# Substitutions in a minibinder against ORF111

The target is ORF111 from the Stutzerimonas stutzeri subgroup.

Target sequence: MNAAYKIFTDCSSKEAAVKVAKRYFSTIGSEPSTLTIAPYHKGGFLIAGAIPISAHNWPEIIFEALSIAQNVGRAWVITGNIDEELDAWTSDSAISGVSSIQLQVVRTCA

Starting binder: MKKKEAIKLIDFLIEALESKKKKTKNQKIVLRDLKEAKKLIKSVKKFEGQEYKVGGTPHTKIYIEDGKLYAEIKDLNKN

All structures and outcomes are computed rather than measured, with each effect reflecting how a model rates the predicted interface.

## Trial 1

F12M+L13M+L76M replaces three hydrophobic binder residues. Phe12 rests against target Trp58, Pro59, Ile62 and Ile82, Leu13 against target Phe63 and Leu66, and Leu76 against that same pair plus Ser67 and Gln70.

Predicted affinity falls, so the starting design remains the parent sequence. Met76 keeps its partners, but Met12 loses target Ile62 and Met13 loses target Phe63. Flexible methionines may fill this patch less well.

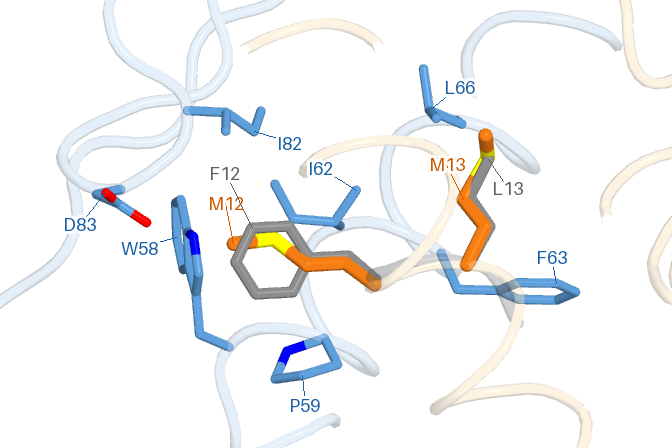
F12M and L13M (old side chains gray, new orange) near target Ile62 and Phe63 (blue). The close-ups each come from a single predicted structure, whose polar contacts are dashed; a bond that most other predictions lack is treated as absent in the text.

## Trial 2

In E5N+F12Y+E72D, Glu5 of helix 1 starts out hydrogen-bonded to the target's Ile82 backbone. Phe12 occupies the hydrophobic patch, and Glu72 of strand 3 grazes target Gln70 and Ala75.

This is a better predicted binder and becomes the parent sequence. Asn5 bonds to the backbone of target Gly80 and Ile82. Tyr12 keeps the ring's packing and adds hydrogen bonds to target Asp83 and Arg107, while Asp72 stays peripheral. The added bonds plausibly help, though no substitution is isolated.

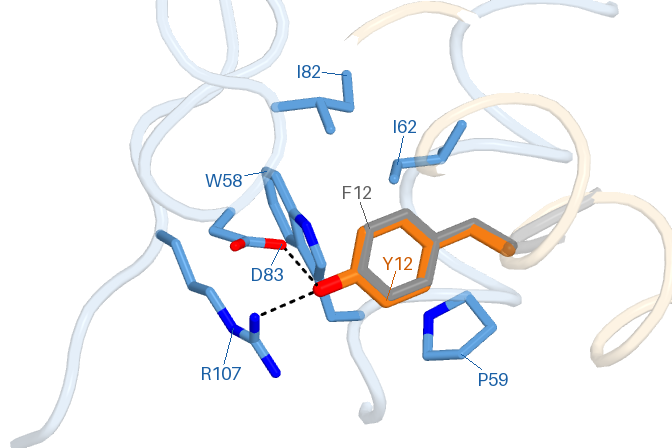
F12Y with target Trp58, Asp83 and Arg107.

## Trial 3

L17K+L69N+D72S changes Leu17, which touches target Phe63, the peripheral Asp72, and Leu69 of strand 3, which packs against target Ile78 and pairs with its backbone.

Predicted affinity falls sharply. The binder shifts, and although Lys17 still meets target Phe63, Asn69 and Ser72 have no lasting contacts. Losing a hydrophobic side chain at 69 may undermine the strand pairing.

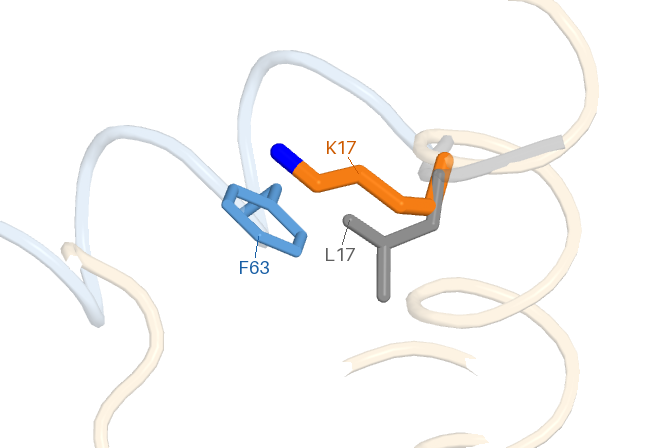
L17K beside target Phe63.

## Trial 4

A71K+I73V+L76Y alters strand 3 and the following loop. Ala71 pairs with the target's Trp76 backbone and touches its Ile78, Ile73 brushes target Gln70, and Leu76 covers target Phe63, Leu66 and Ser67.

The combination is predicted to be deleterious. The binder moves and all three positions disengage, perhaps because the larger lysine or tyrosine does not fit.

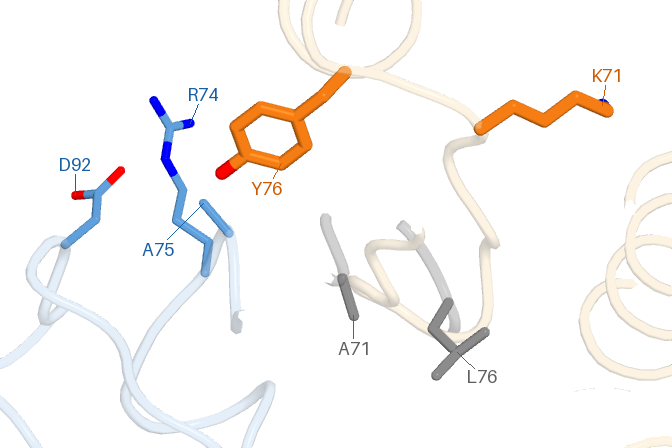
L76Y and A71K, with the old binder overlaid on the new pose, near target Arg74, Ala75 and Asp92.

## Trial 5

E15W+L17Q replaces helix residues lying against target Pro59 and Phe63, respectively.

The result is a poorer predicted binder. Both contacts persist and Trp15 also reaches target Asn57, but binder Ala16, Lys20 and Leu76 all leave target Phe63. Uncovering that ring probably outweighs the gains.

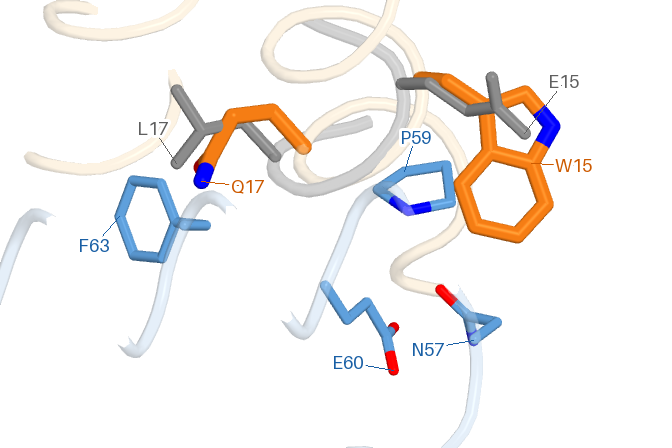
E15W and L17Q with target Asn57, Pro59 and Phe63.

## Trial 6

L9I+E15D makes conservative changes to Leu9, which touches target Ile82, and Glu15, beside target Pro59.

Predicted affinity drops. The contacts do not explain this, since both remain and Ile9 adds target Ile78. Both new residues favor helices less, which may matter.

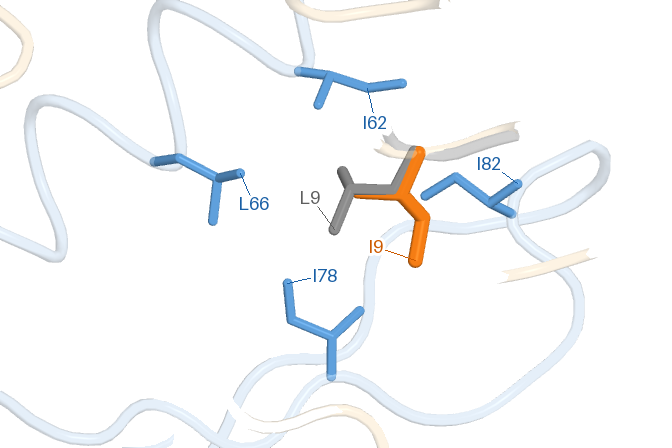
L9I among target Ile62, Leu66, Ile78 and Ile82.

## Trial 7

N5K+K20F replaces Asn5, bonded to the target backbone at Gly80 and Ile82, and loop residue Lys20, which leans on target Phe63.

The pair is predicted to be neutral and is not kept. Lys5 retains only the Gly80 bond, while Phe20 touches target Glu60 as well as Phe63. A loss and a gain may cancel.

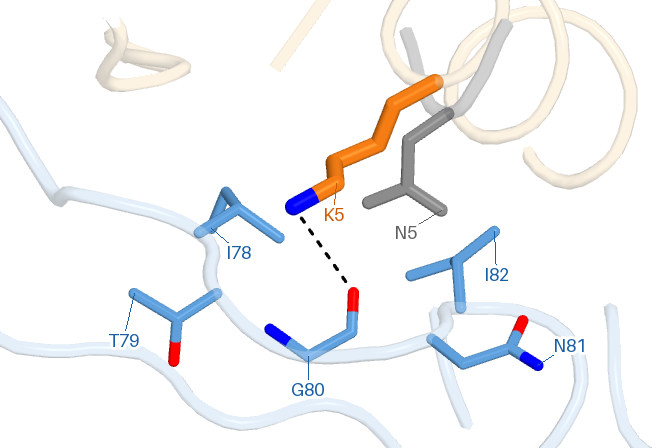
N5K near target Gly80 and Ile82.

## Trial 8

L9Q+K20H changes the binder side chains resting on target Ile82 and Phe63, respectively.

Predicted affinity falls steeply, even though Gln9 adds contact with target Ile78 and His20 bonds to target Glu60. A likely cost is placing glutamine's polar amide among hydrophobic side chains.

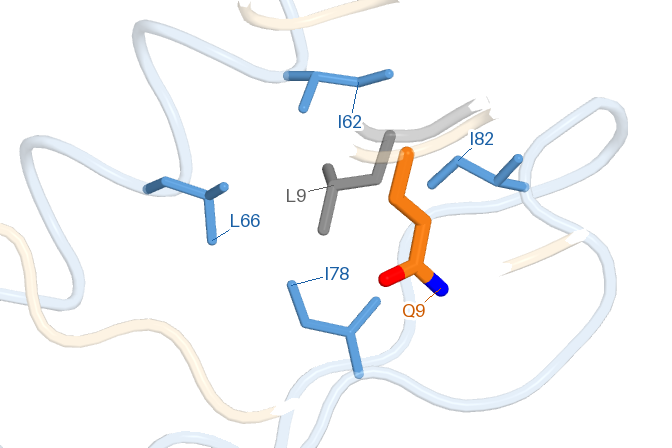
L9Q among target Ile62, Leu66, Ile78 and Ile82.

## Trial 9

Y12H+L76G+N77Q replaces Tyr12, bonded to target Asp83 and Arg107, Leu76, which lies on the target helix carrying Phe63, and Asn77, bonded to target Ser67.

This variant is a poorer predicted binder. His12 keeps the packing and the Asp83 bond but misses Arg107, and both loop positions lose their hold. Either loss could contribute.

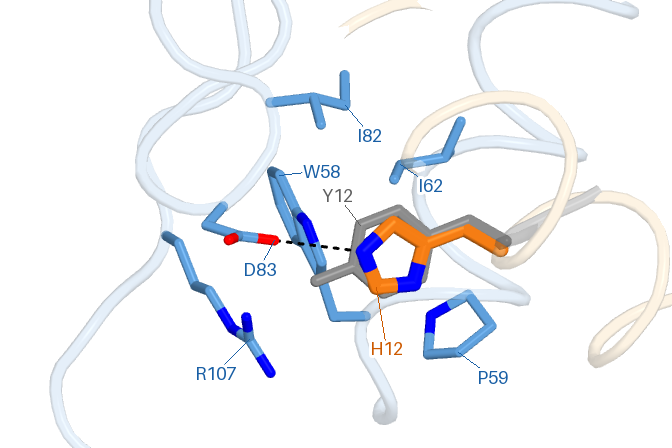
Y12H with target Trp58, Asp83 and Arg107.

## Trial 10

Before L9V+L13E+Y70W, Leu9 touches target Ile82, Leu13 meets target Ile62, Phe63 and Leu66, and Tyr70 lies across target Ala75 and Val77.

The set is predicted to be strongly deleterious. The binder cannot be placed reliably, so its new contacts are unknown. Burying a charge at position 13 is a plausible cause.

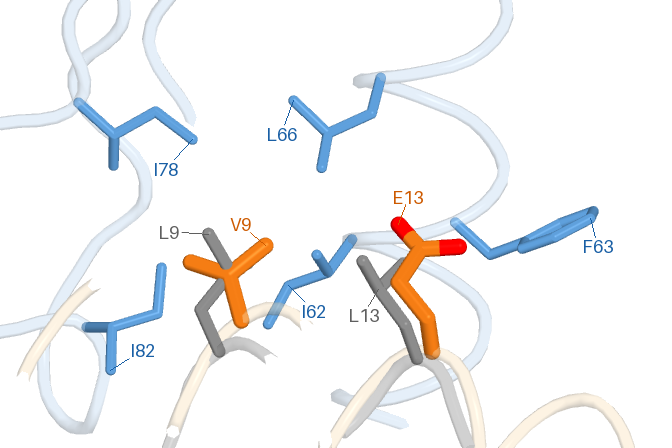
L13E and L9V with target Phe63, Leu66 and Ile82.

## Trial 11

K8Y+Y70F+N77Q changes Lys8, which forms a salt bridge with target Asp83, along with Tyr70 on target Ala75 and Val77, and Asn77 at target Ser67.

Predicted affinity declines. Tyr8 and Phe70 preserve the packing, but the salt bridge and the Ser67 hydrogen bond disappear, suggesting that at least one polar link is useful.

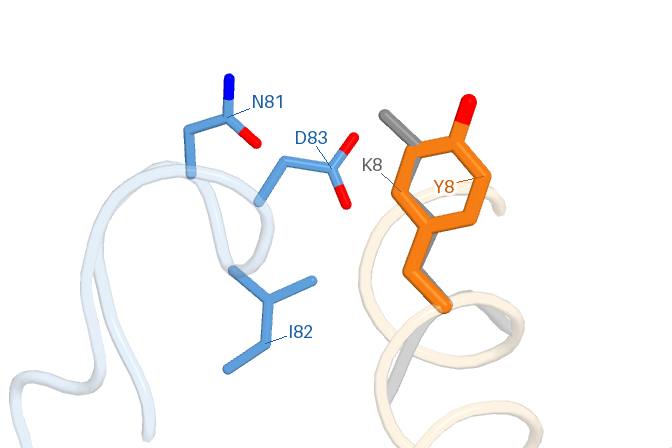
K8Y beside target Asn81, Ile82 and Asp83.

## Trial 12

L69F+L76M exchanges two binder leucines, one paired with target Ile78 and the other against target Phe63, Leu66 and Ser67.

Predicted affinity is essentially unchanged, and the parent sequence stays. Those contacts survive, and the Met76 backbone bonds to target Gln70. Both sites appear to tolerate these hydrophobic alternatives.

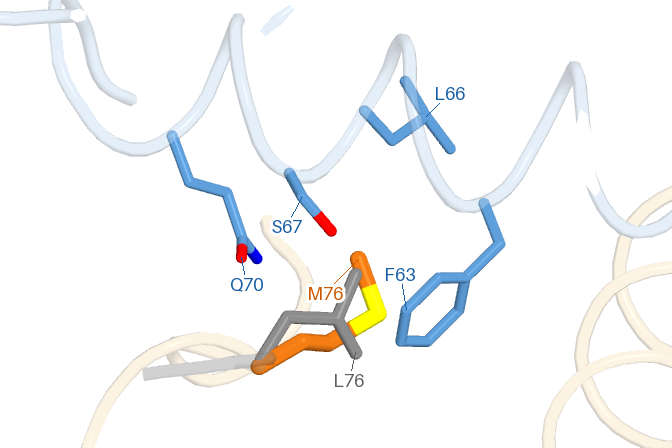
L76M with target Phe63, Leu66, Ser67 and Gln70.

## Trial 13

I73L+L76R alters the binder loop where Ile73 skims target Gln70 and Leu76 covers target Phe63, Leu66 and Ser67.

The predicted effect is neutral, and neither substitution is retained. Arg76 leaves the patch and bonds to target Asn71, while Leu73 takes over Phe63 and Leu66. One loop position seems able to compensate for the other.

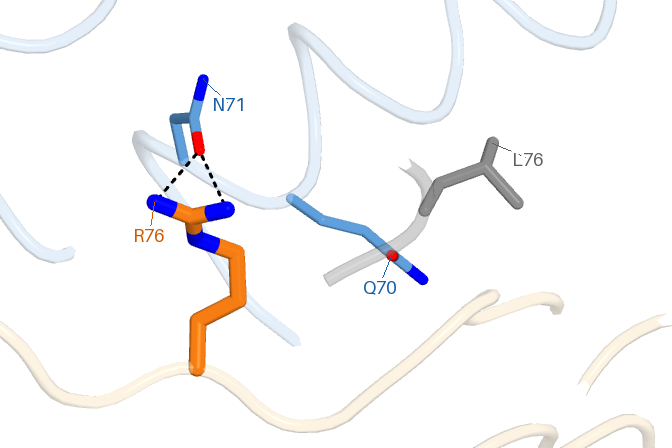
L76R, with the old binder overlaid on the new pose, near target Gln70 and Asn71.

## Trial 14

Y12M+Y70M+N77Q removes Tyr12 from the target's Trp58 patch, Tyr70 from target Ala75 and Val77, and Asn77 from target Ser67.

A much poorer predicted binder results. Met70 and Gln77 keep their partners, whereas Met12 loses target Ile62 and the bonds to Asp83 and Arg107. That makes position 12 the likeliest cause.

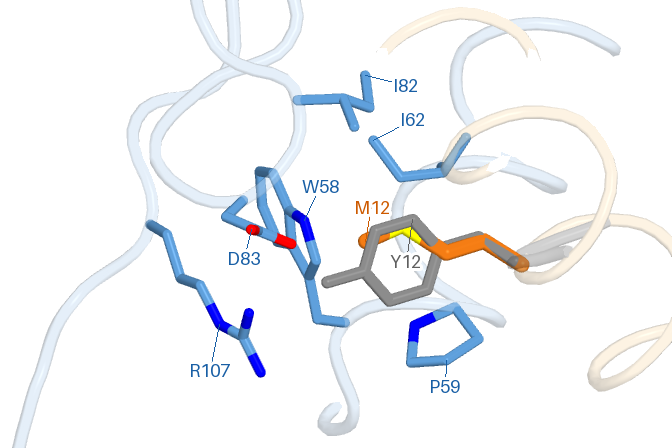
Y12M with target Ile62, Asp83 and Arg107.

## Trial 15

L13G+E15Q changes Leu13, set against target Ile62, Phe63 and Leu66, and Glu15, next to target Pro59.

Predicted affinity falls markedly. Gln15 still touches Pro59, but Gly13 makes no stable contact. Glycine probably leaves a hydrophobic gap and may loosen the helix.

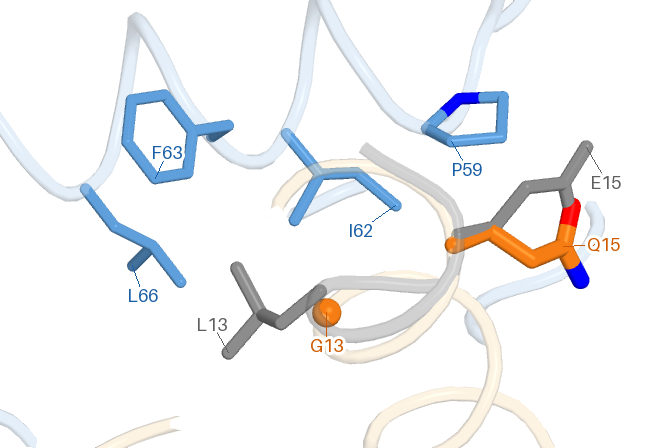
L13G and E15Q with target Pro59, Ile62, Phe63 and Leu66.

## Trial 16

K46H+K74P replaces two binder loop lysines. Lys46 has no regular target partner, and Lys74 only grazes target Gln70.

Predicted affinity rises, making this the parent sequence. Pro74 packs against target Arg74, while His46 remains unengaged. Binder Asp72 gains packing with target Ala75, and Asn77 replaces Leu76 against target Ser67. Proline may stiffen the loop favorably, although its effect is not isolated.

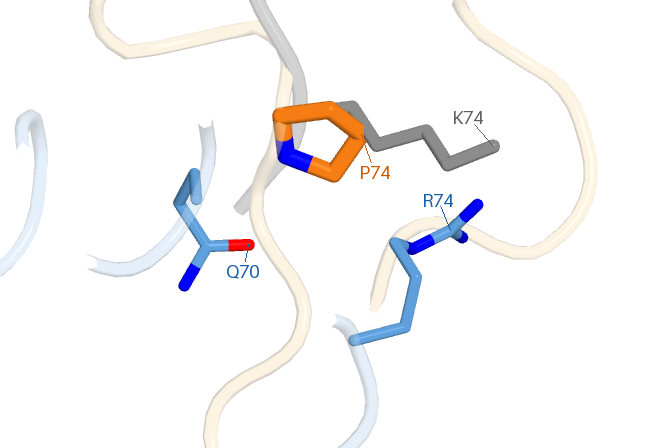
K74P near target Gln70 and Arg74.

## Trial 17

N5D+I62L+D66G changes Asn5, bonded to target Gly80 and Ile82, and binder Ile62 and Asp66, which lack stable target contacts.

The predicted effect is strongly deleterious. Asp5 loses both bonds, probably because a carboxylate cannot donate hydrogen bonds to backbone carbonyls. Glutamate there did make a backbone bond, however, and the other substitutions may also disturb the fold.

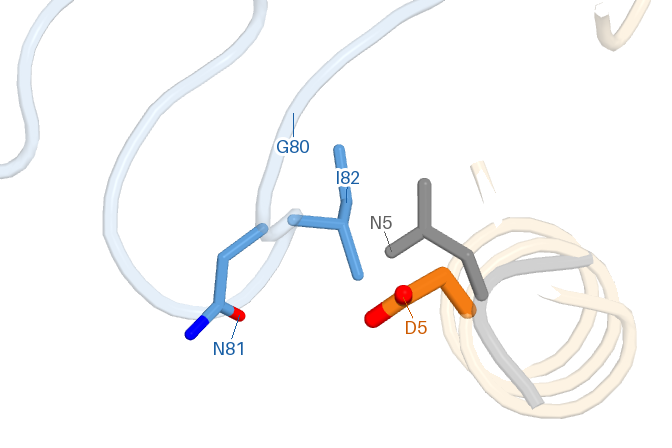
N5D beside target Gly80, Asn81 and Ile82.

## What the predictions favor

The best design carries E5N+F12Y+K46H+E72D+K74P, from trials 2 and 16. It is a far better predicted binder than the start, with a confidently modelled interface.

Final binder: MKKKNAIKLIDYLIEALESKKKKTKNQKIVLRDLKEAKKLIKSVKHFEGQEYKVGGTPHTKIYIEDGKLYADIPDLNKN

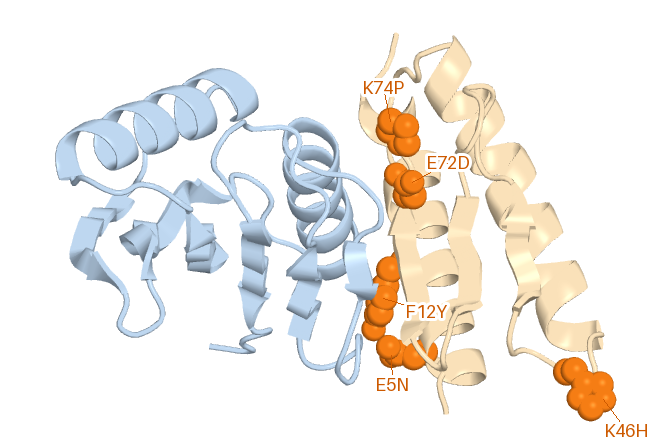
The final complex, with the target pale blue, the binder pale orange and the changed side chains as orange spheres.

Because the substitutions come in groups, preferences at single positions are inferences. On binder helix 1, the predictions favor leucines at 9 and 13 against the target's hydrophobic surface, and tyrosine at 12, which both packs and bonds to target Asp83 and Arg107. Asparagine at 5 suits the target backbone, and lysine at 8 complements target Asp83.

Binder strand 3 pairs with target Trp76 and Ile78, and fares best with leucine or phenylalanine at 69 and a small alanine at 71. In the following loop, the favored arrangement has proline at 74 and a hydrophobic side chain at 73 or 76 covering target Phe63 and Leu66.

The predictions disfavor polar residues at binder positions 9 and 69, charge or glycine at 13, loss of the ring at 12, aspartate at 5, bulk at 71, and changes that uncover target Phe63.